Designing an antibody against a cyanobacterial peptidoglycan binding-like domain

The target is a peptidoglycan binding-like domain-containing protein from Cyanobacteriota, possibly just one domain of it.

Target sequence: MSAMTNIETNGKSTVSTATIPASASVQSAAVQSRGIDLPLLKLGAAGEAVRFAQQRFIANGYRIGFNGQYGPQMKAAVEHFQRNYGGLVVDGIIGENTWRVLCDGDAEFRRLGRTFRVRFQTTKYPYDVNMPELYQGSVGDAVECLQLRLYDNGFFLFIDGIFGPKTLEVVKAFQRREGLKVDGIVGVQTWRKLGE

Starting antibody Fv: VH: QVQLVQSGAEVKKPGSSVKVSCKASGYTSRLRFINWVRQAPGQGLEWIGQINTNNGKTNYNAKFQGRVTITVDKSTTTAYMELSSLRSEDTAVYFCAGVDYGVSLFAMDYWGQGTTVTVSS VL: DIQMTQSPSSLSASVGDRVTITCKASQDIFDFLAWYQQKPGKAPKFLIYYTDDRAWGVPDRFSGSGSGTDFTLTISSLQPEDFATYFCQQEYNYPRTFGQGTKLEIK

Backbone model:
Amino acid sequence: MSAMTNIETNGKSTVSTATIPASASVQSAAVQSRGIDLPLLKLGAAGEAVRFAQQRFIANGYRIGFNGQYGPQMKAAVEHFQRNYGGLVVDGIIGENTWRVLCDGDAEFRRLGRTFRVRFQTTKYPYDVNMPELYQGSVGDAVECLQLRLYDNGFFLFIDGIFGPKTLEVVKAFQRREGLKVDGIVGVQTWRKLGE
Amino acid sequence: QVQLVQSGAEVKKPGSSVKVSCKASGYTSRLRFINWVRQAPGQGLEWIGQINTNNGKTNYNAKFQGRVTITVDKSTTTAYMELSSLRSEDTAVYFCAGVDYGVSLFAMDYWGQGTTVTVSS
Amino acid sequence: DIQMTQSPSSLSASVGDRVTITCKASQDIFDFLAWYQQKPGKAPKFLIYYTDDRAWGVPDRFSGSGSGTDFTLTISSLQPEDFATYFCQQEYNYPRTFGQGTKLEIK
Repeated sequence: MSAMTNIETNGKSTVSTATIPASASVQSAAVQSRGIDLPLLKLGAAGEAVRFAQQRFIANGYRIGFNGQYGPQMKAAVEHFQRNYGGLVVDGIIGENTWRVLCDGDAEFRRLGRTFRVRFQTTKYPYDVNMPELYQGSVGDAVECLQLRLYDNGFFLFIDGIFGPKTLEVVKAFQRREGLKVDGIVGVQTWRKLGE
Repeated sequence: QVQLVQSGAEVKKPGSSVKVSCKASGYTSRLRFINWVRQAPGQGLEWIGQINTNNGKTNYNAKFQGRVTITVDKSTTTAYMELSSLRSEDTAVYFCAGVDYGVSLFAMDYWGQGTTVTVSS
Repeated sequence: DIQMTQSPSSLSASVGDRVTITCKASQDIFDFLAWYQQKPGKAPKFLIYYTDDRAWGVPDRFSGSGSGTDFTLTISSLQPEDFATYFCQQEYNYPRTFGQGTKLEIK
């Protein structure tokens, strides 16, 4: 199995399967599974993933809409961030590298005094790009984002991309603290609070 | 809440190098960027460069490209700016300035006290 | 490079006066502009970012406005401690560039 995992763009990377010799491929196939990635976001996207990214940009101080619509204003903010953060490709696309930076951060949306108001704007794009649902047994970059957000919310856990028993315990503790359904499942309502 | 303390004044000969340190203390986990800015006597502010403390990536003013190196030692929470091939026009006060990531975008929130570098022939 | 031009380069004013300092960018920088205050022999002090957001502890007599290429710092009622040099700075792109400064002196 051949894989090309070294993507230097801010867009979503395509992981090519890499060399798996006959003997190594049997062992690798038995151990490896594809992780749950965060969705690639670009101009024209809309959905809960766009809303979550907007929460993270607003928490970082950007003045953009909070409507789950990836429009030209959001694209300009993404490009400004990519250009000024350093080490990111400036393409206006939220991929693996940009997601990682957005998920890592101790900026608190609520503590900054920002008011979340739903803006009544003409909606242009289908609202269909959503954050993945995560639960015990989930693995991948989306789990890393979850763990980073929980860590930045004051919970101790490893950022290993594996939704194990410790991550479950922390998710339930977070849900309890935030007044959410305490089910250990990271769905829309839990993601919305994590983005704050 | 964050304090930046710089190394002391330096007197240098033309052609030599200077390395100025900038030690951070306090809640330094939020200092994601360190800038270096200089001010010649009676002059305005001139941006030299920036380092992203998380990934080590630098961005330099082209005026200084090839003569400046900015580094960070995370274990001591200290940033450094080294300027080589010094000339008399490099005589200035050199400031480090930290960016409080997630509060003020990329604005320079915290400033060191400045380090006077004098280059005399 | 984005040039930042301040006006005036100096002005004299009395305590209680309303003071306006302008900053003009050589290209559109949207709202990515900060203001700093500097007293003689001291480091610059962070004052305003994102055109009009005051830094922590900055009195509300300081306000910023503008967008695009034209920006303004206003001090609504000048206090003795406000006599200093003021710099604008764009954070839109690299290299970071400052205005040449505006020296505010007591009359």

The site combines helical residues (Asn60, His80, Arg83, Asn84, Tyr85) with loop residues (Gly61, Tyr62, Arg63, Gly86, Gly87). Target residues have no prefix, while H: and L: mark the antibody's heavy and light chains, each numbered sequentially. All structures and outcomes here are computed, not measured. Each step mutates the incumbent, the best design so far, and is compared with it.

1. Q: What does H:Leu105Gly do in CDR-H3? A: It is predicted to impair binding, so the starting design stays. The leucine packs against Gly61 and Tyr62, and the variant cannot be placed reliably. In this background, glycine may remove support without offering a replacement.

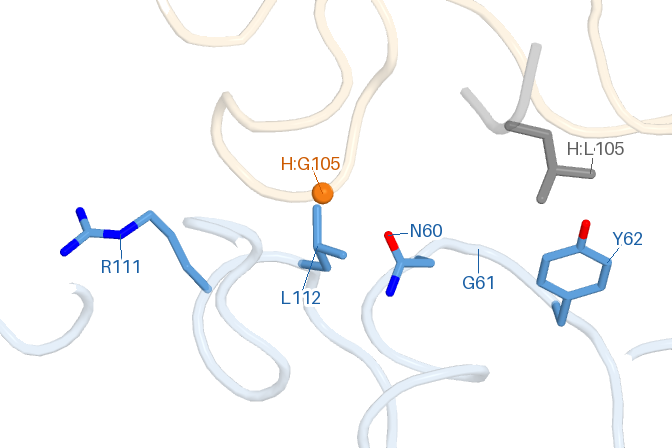
H:Leu105Gly near Gly61 and Tyr62, with the old side chain gray, the new one orange and target residues blue. Each close-up shows one of several predicted models, with close polar atoms joined by dashes; the text goes by what most predictions agree on, which may be fewer bonds.

2. Q: What about H:Leu105Gly + L:Phe30Arg + L:Asp31Ser, adding CDR-L1 mutations? A: This also ranks lower and is dropped. H:Gly105 makes no lasting contact, L:Arg30 only grazes Ala76, and L:Ser31 gives up a faint contact with Arg63. H:Lys57 also leaves Gly86.

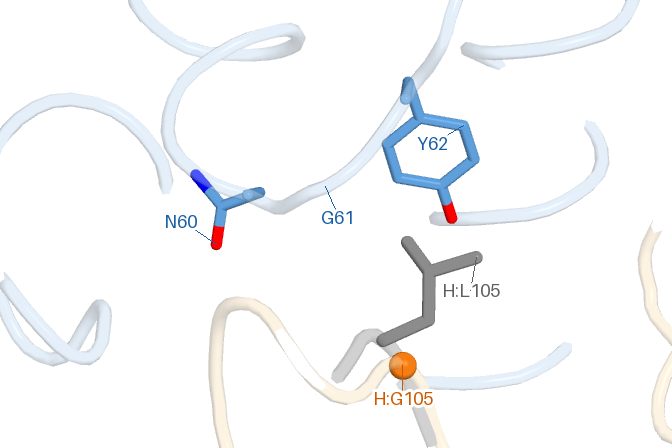
H:Leu105Gly beside Asn60, Gly61 and Tyr62.

3. Q: How does H:Arg32Lys + H:Lys57Phe + H:Tyr101Leu, spanning the heavy CDRs, fare? A: Predicted affinity rises, making this the incumbent. H:Phe57 covers Gly86 and Gly87 as lysine did, but a flat ring may suit their exposed backbone better. H:Leu101 packs on Asn60, replacing tyrosine's hydrogen bond there and its Tyr85 contact. Position H:32 loses a marginal touch on Tyr85. No single mutation can be credited.

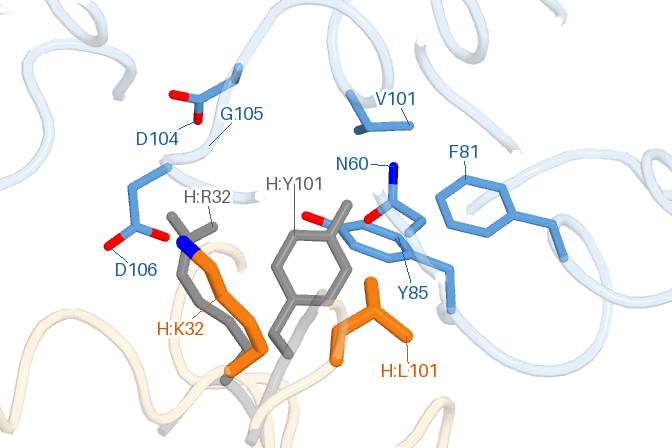
H:Tyr101Leu and H:Arg32Lys near Asn60, Tyr85 and Asp106.

4. Q: What follows from H:Gly102Ser + H:Leu105Ser + L:Tyr92Phe, in the CDR3 loops? A: Predicted affinity falls sharply, and the incumbent stands. No dependable pose emerges. L:Tyr92 bonded to Arg83 and Asn84 through its backbone, which phenylalanine retains, so losing leucine's packing is a plausible but unproven cause.

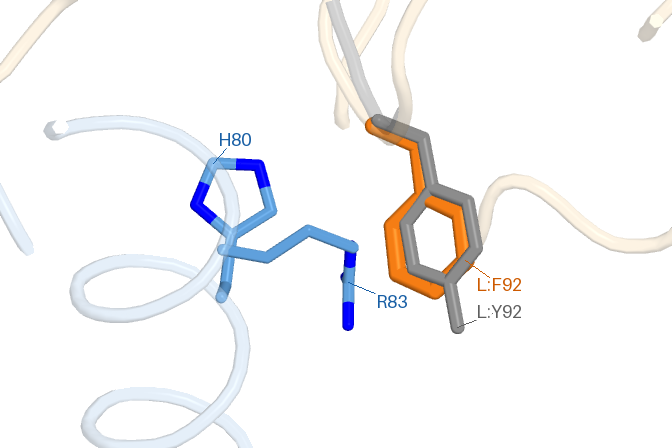
L:Tyr92Phe near His80 and Arg83.

5. Q: And H:Asn55Ser + H:Phe57Lys + H:Gly102Ser, in CDR-H2 and CDR-H3? A: The variant ranks far lower and is discarded. The shorter H:Ser55 loses the hydrogen bond to Gly86's backbone, and H:Lys57 merely brushes Gly87. A new backbone bond from H:Ser102 to Arg114, and L:Phe30 packing on Ala76, apparently cannot compensate.

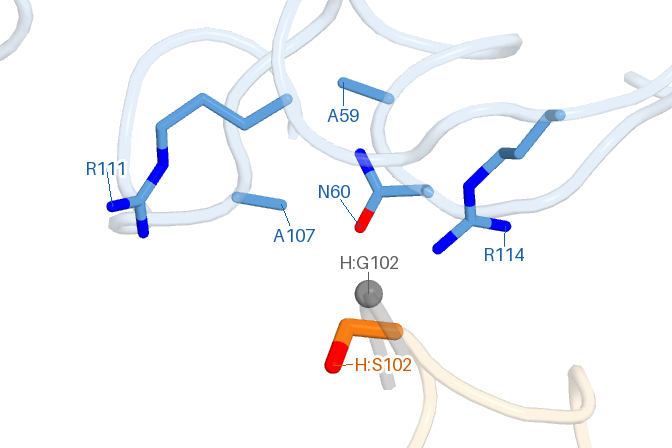
H:Gly102Ser near Asn60, Arg111 and Arg114.

6. Q: What does L:Glu91Gly do in CDR-L3? A: It is predicted to impair binding severely and is not kept. The glutamate's backbone bonded to His80, and the variant's placement is uncertain. Glycine could make the same bond, so the contacts do not explain this.

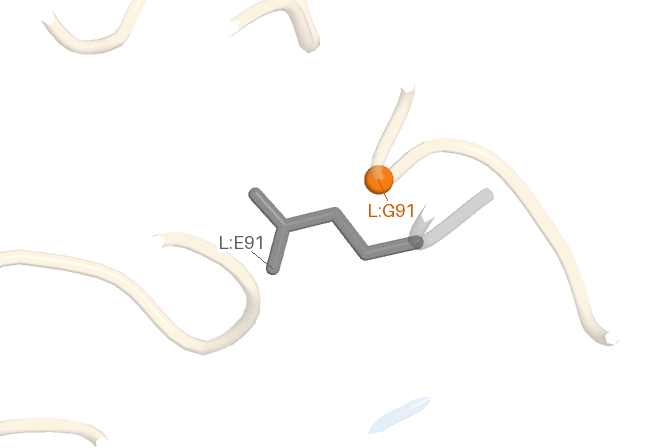
L:Glu91Gly, with no target residue close enough to draw.

7. Q: How does H:Arg30Trp + H:Leu101Tyr + H:Leu105Pro, in CDR-H1 and CDR-H3, compare? A: It ranks lower, leaving the incumbent unchanged. H:Tyr101 regains the Asn60 hydrogen bond and packs on Asp106 and Phe109, while H:Pro105 still meets Gly61 and Tyr62. Neutral tryptophan relieves a like-charge approach to Arg111 but forfeits a salt bridge with Asp106, possibly the greater effect.

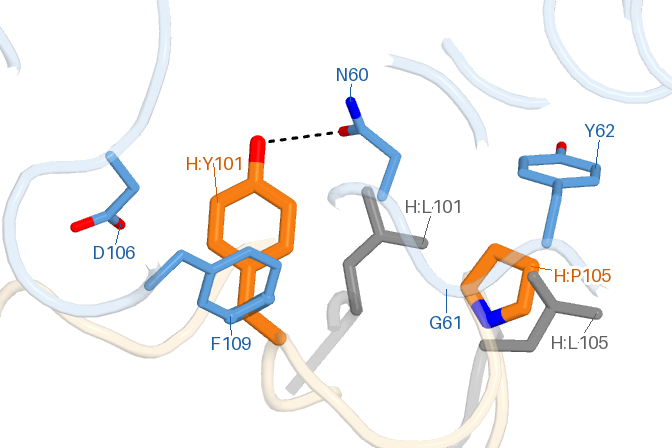
H:Leu101Tyr and H:Leu105Pro near Asn60, Tyr62, Asp106 and Phe109.

8. Q: What happens with H:Leu105Gly + L:Phe30Arg + L:Glu91Gly together? A: Predicted affinity rises, and all three are carried forward. The pose shifts: H:Val103 now packs on Phe81 and Tyr85, while H:Phe106 leaves His80, Asn84 and Tyr85. The backbones of H:Val103 and H:Gly105 bond to Asn84. L:Gly91 keeps the His80 bond, and L:Arg30 just grazes Ala76. Each glycine ranked lower alone, suggesting that together they give CDR-H3 room to settle differently.

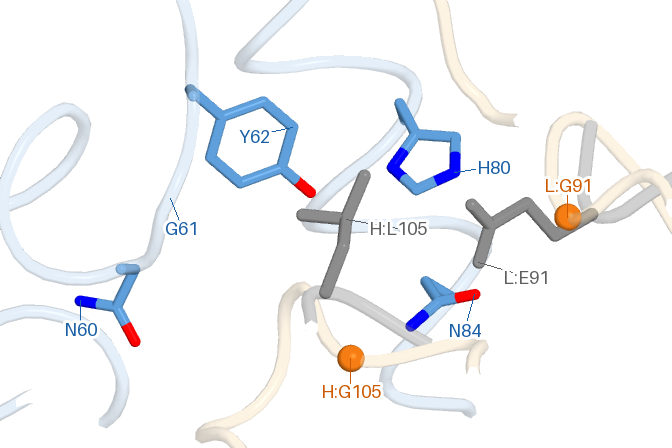
H:Leu105Gly and L:Glu91Gly near Tyr62, His80 and Asn84.

9. Q: What does H:Asp100Ala do in CDR-H3? A: It is predicted to improve binding and joins the incumbent. Neither side chain contacts the target steadily. Elsewhere, L:Tyr50 gains packing on Arg63 and H:Val103 leaves Val101. The benefit seems indirect, perhaps through loop shape or removal of a charge.

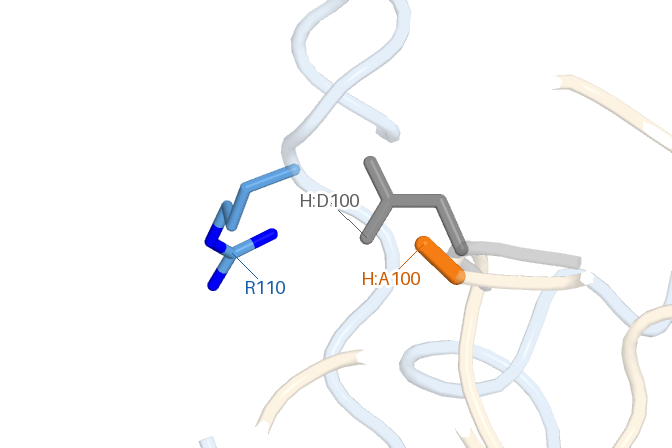
H:Asp100Ala near Arg110.

10. Q: What of H:Lys32Arg + H:Phe57Lys + H:Val103Thr, across the heavy CDRs? A: Predicted affinity falls steeply, and the incumbent holds. H:Lys32, by now salt-bridged to Asp106, gives way to an arginine resting on Tyr85. H:Lys57 scarcely reaches Gly87. In a shifted pose, H:Thr103 abandons Phe81, Tyr85 and Asn84, and H:Ser104 loses its bonds to Asn60 and Asn84. Threonine's hydroxyl may suit that aromatic patch poorly.

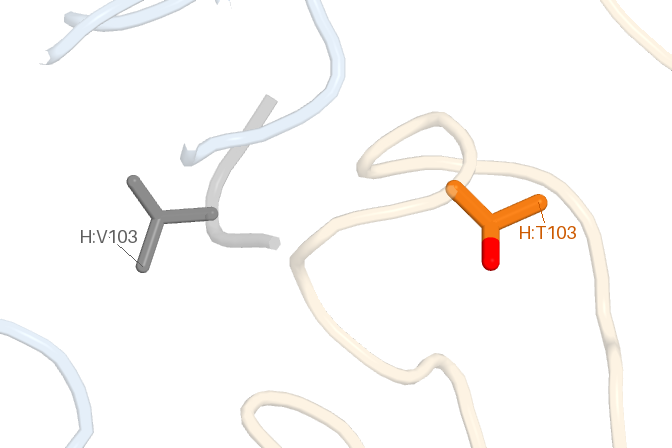
H:Val103Thr, with no target residue close enough to draw.

11. Q: How does L:Gly91Gln fare in CDR-L3? A: It ranks lower, so glycine stays. The backbone bond to His80 survives, but the pose moves: H:Phe106 returns to His80 and Asn84, and H:Val103 loses Phe81, Asn84 and Tyr85. A long side chain here seems to favor the earlier CDR-H3 arrangement.

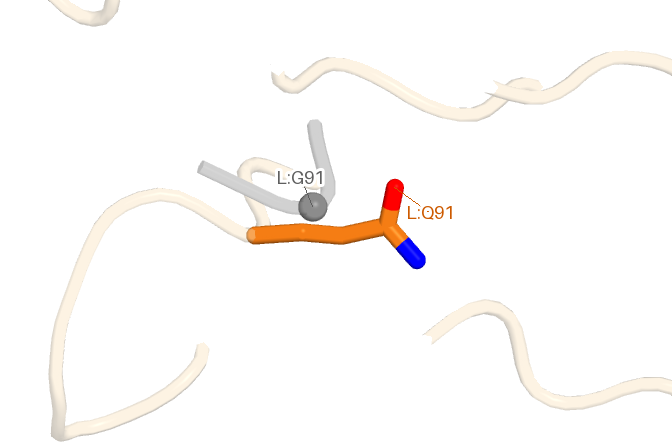
L:Gly91Gln, with no target residue close enough to draw.

12. Q: What comes of H:Lys32Arg + H:Asn55His + L:Tyr50Phe, in CDR-H1, CDR-H2 and CDR-L2? A: The set is predicted to impair binding greatly and is dropped. The Asp106 salt bridge disappears, and L:Phe50 keeps Gly61 but loses Tyr62 and Arg63. H:His55 preserves the Gly86 bond and packs on Tyr85, yet H:Phe33 and H:Asn54 leave that tyrosine as the pose shifts. Blame cannot be assigned singly.

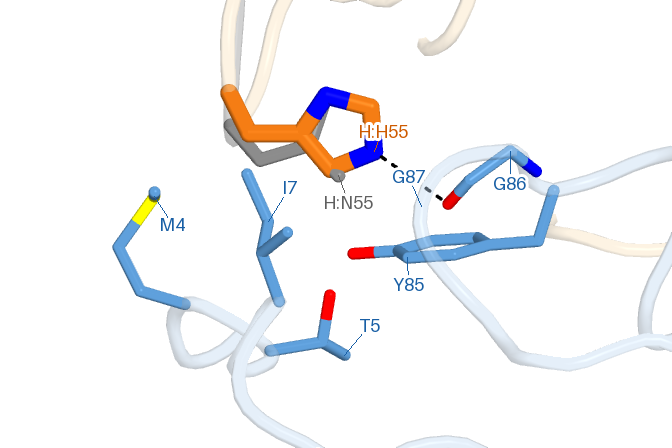
H:Asn55His near Tyr85, Gly86 and Gly87.

13. Q: How about H:Phe33Leu + H:Asp109Ile + L:Arg54Met, in CDR-H1, CDR-H3 and CDR-L2? A: Predicted affinity falls, and nothing is kept. H:Leu33 only skims Asn84 and Tyr85, where phenylalanine packed against the tyrosine. H:Ile109 gains packing on Leu112, and L:Met54 swaps a faint Arg114 contact for one with Leu112. The lost aromatic pairing may outweigh these peripheral gains.

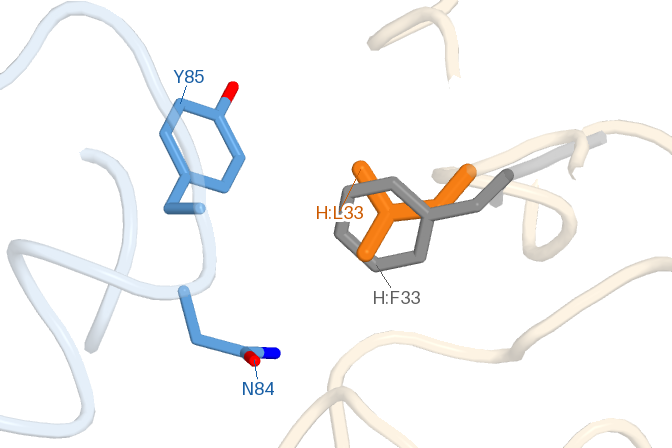
H:Phe33Leu beside Asn84 and Tyr85.

14. Q: What does H:Phe57Tyr + H:Asp109Ser + H:Tyr110Gly do in CDR-H2 and CDR-H3? A: It ranks below the incumbent, which remains. H:Tyr57 still covers Gly86 and Gly87, and the other positions make no steady target contact before or after. H:Asn54 loses its Tyr85 bond while packing grows elsewhere, so the cause is unclear.

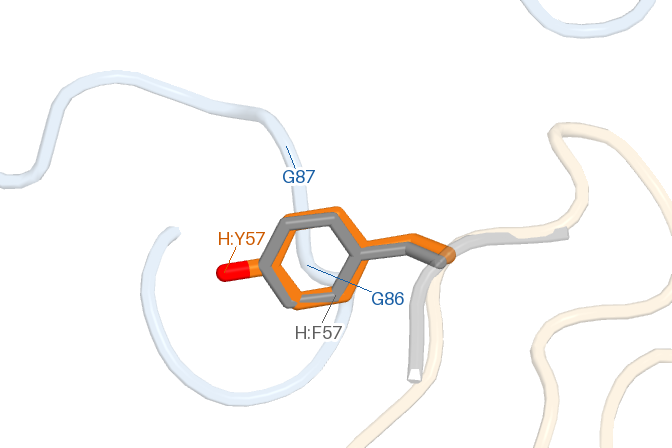
H:Phe57Tyr beside Gly86 and Gly87.

15. Q: And L:Phe32Leu + L:Tyr50Leu + L:Arg96Thr, across the light CDRs? A: Predicted affinity falls heavily, and the incumbent is retained. No trustworthy pose is found. The original rings covered Gly61, Tyr62, Arg63 and His80, and the arginine bonded to Asn84. Smaller replacements probably cannot provide the same surface and reach.

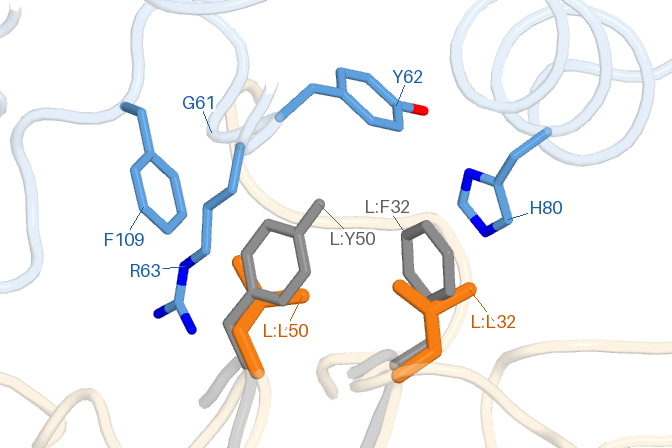
L:Tyr50Leu and L:Phe32Leu near Tyr62, Arg63 and His80.

16. Q: What does H:Gly102Ser do alone in CDR-H3? A: Predicted affinity is essentially unchanged, and glycine stays. Glycine brushes Asp106, and serine adds only a light touch on Asn60. This suggests that its companions caused the losses in steps 4 and 5, although the background differed there.

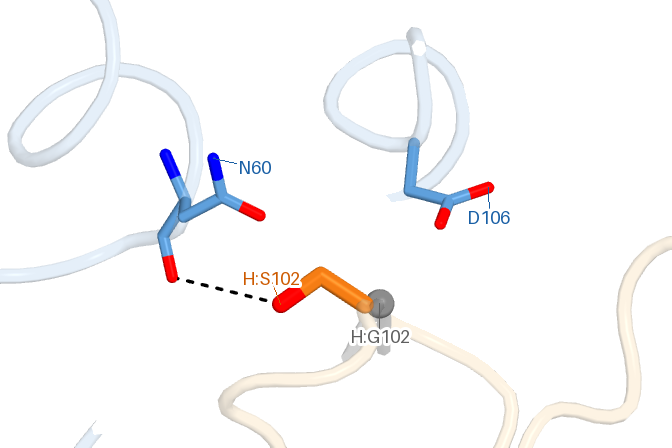
H:Gly102Ser near Asn60 and Asp106.

The best design comes from step 9 and ranks far higher than the start, with a confidently predicted interface. It carries H:Arg32Lys + H:Lys57Phe + H:Asp100Ala + H:Tyr101Leu + H:Leu105Gly + L:Phe30Arg + L:Glu91Gly.

Final sequence: VH: QVQLVQSGAEVKKPGSSVKVSCKASGYTSRLKFINWVRQAPGQGLEWIGQINTNNGFTNYNAKFQGRVTITVDKSTTTAYMELSSLRSEDTAVYFCAGVALGVSGFAMDYWGQGTTVTVSS VL: DIQMTQSPSSLSASVGDRVTITCKASQDIRDFLAWYQQKPGKAPKFLIYYTDDRAWGVPDRFSGSGSGTDFTLTISSLQPEDFATYFCQQGYNYPRTFGQGTKLEIK

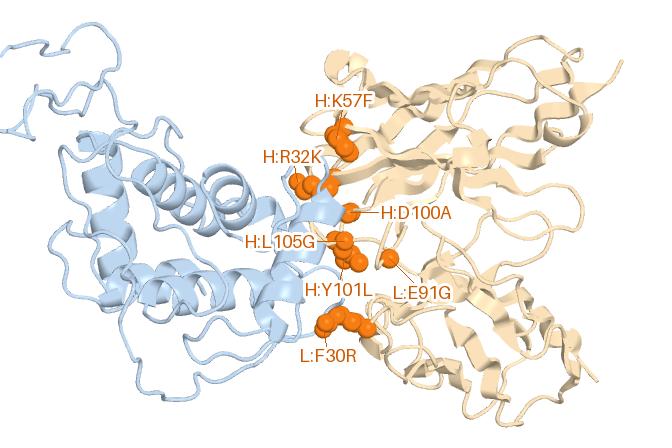
The final complex, with the target pale blue, the antibody pale orange and side chains that differ from the start as orange spheres.

What does this target want? The predictions favor glycine at both H:105 and L:91, with hydrophobic H:Val103 against Phe81 and Tyr85. Asn84 then takes hydrogen bonds from the CDR-H3 backbone, L:Tyr94 and L:Arg96. Alanine is preferred to aspartate at H:100.

Evidence elsewhere comes from combined mutations and modelled contacts. It favors aromatic rings at H:33 for Tyr85, H:57 for Gly86 and Gly87, and L:32 and L:50 around Tyr62, with asparagines at H:52, H:54 and H:55 bonding to Tyr85 and Gly86. Charges pair at the edges: H:Lys32 with Asp106, and L:Asp31, L:Asp52 and L:Asp53 with Arg63.

The predictions argue against introducing either glycine alone, and against sets that shrink the aromatic contacts, make H:103 polar or give up the Asp106 salt bridge.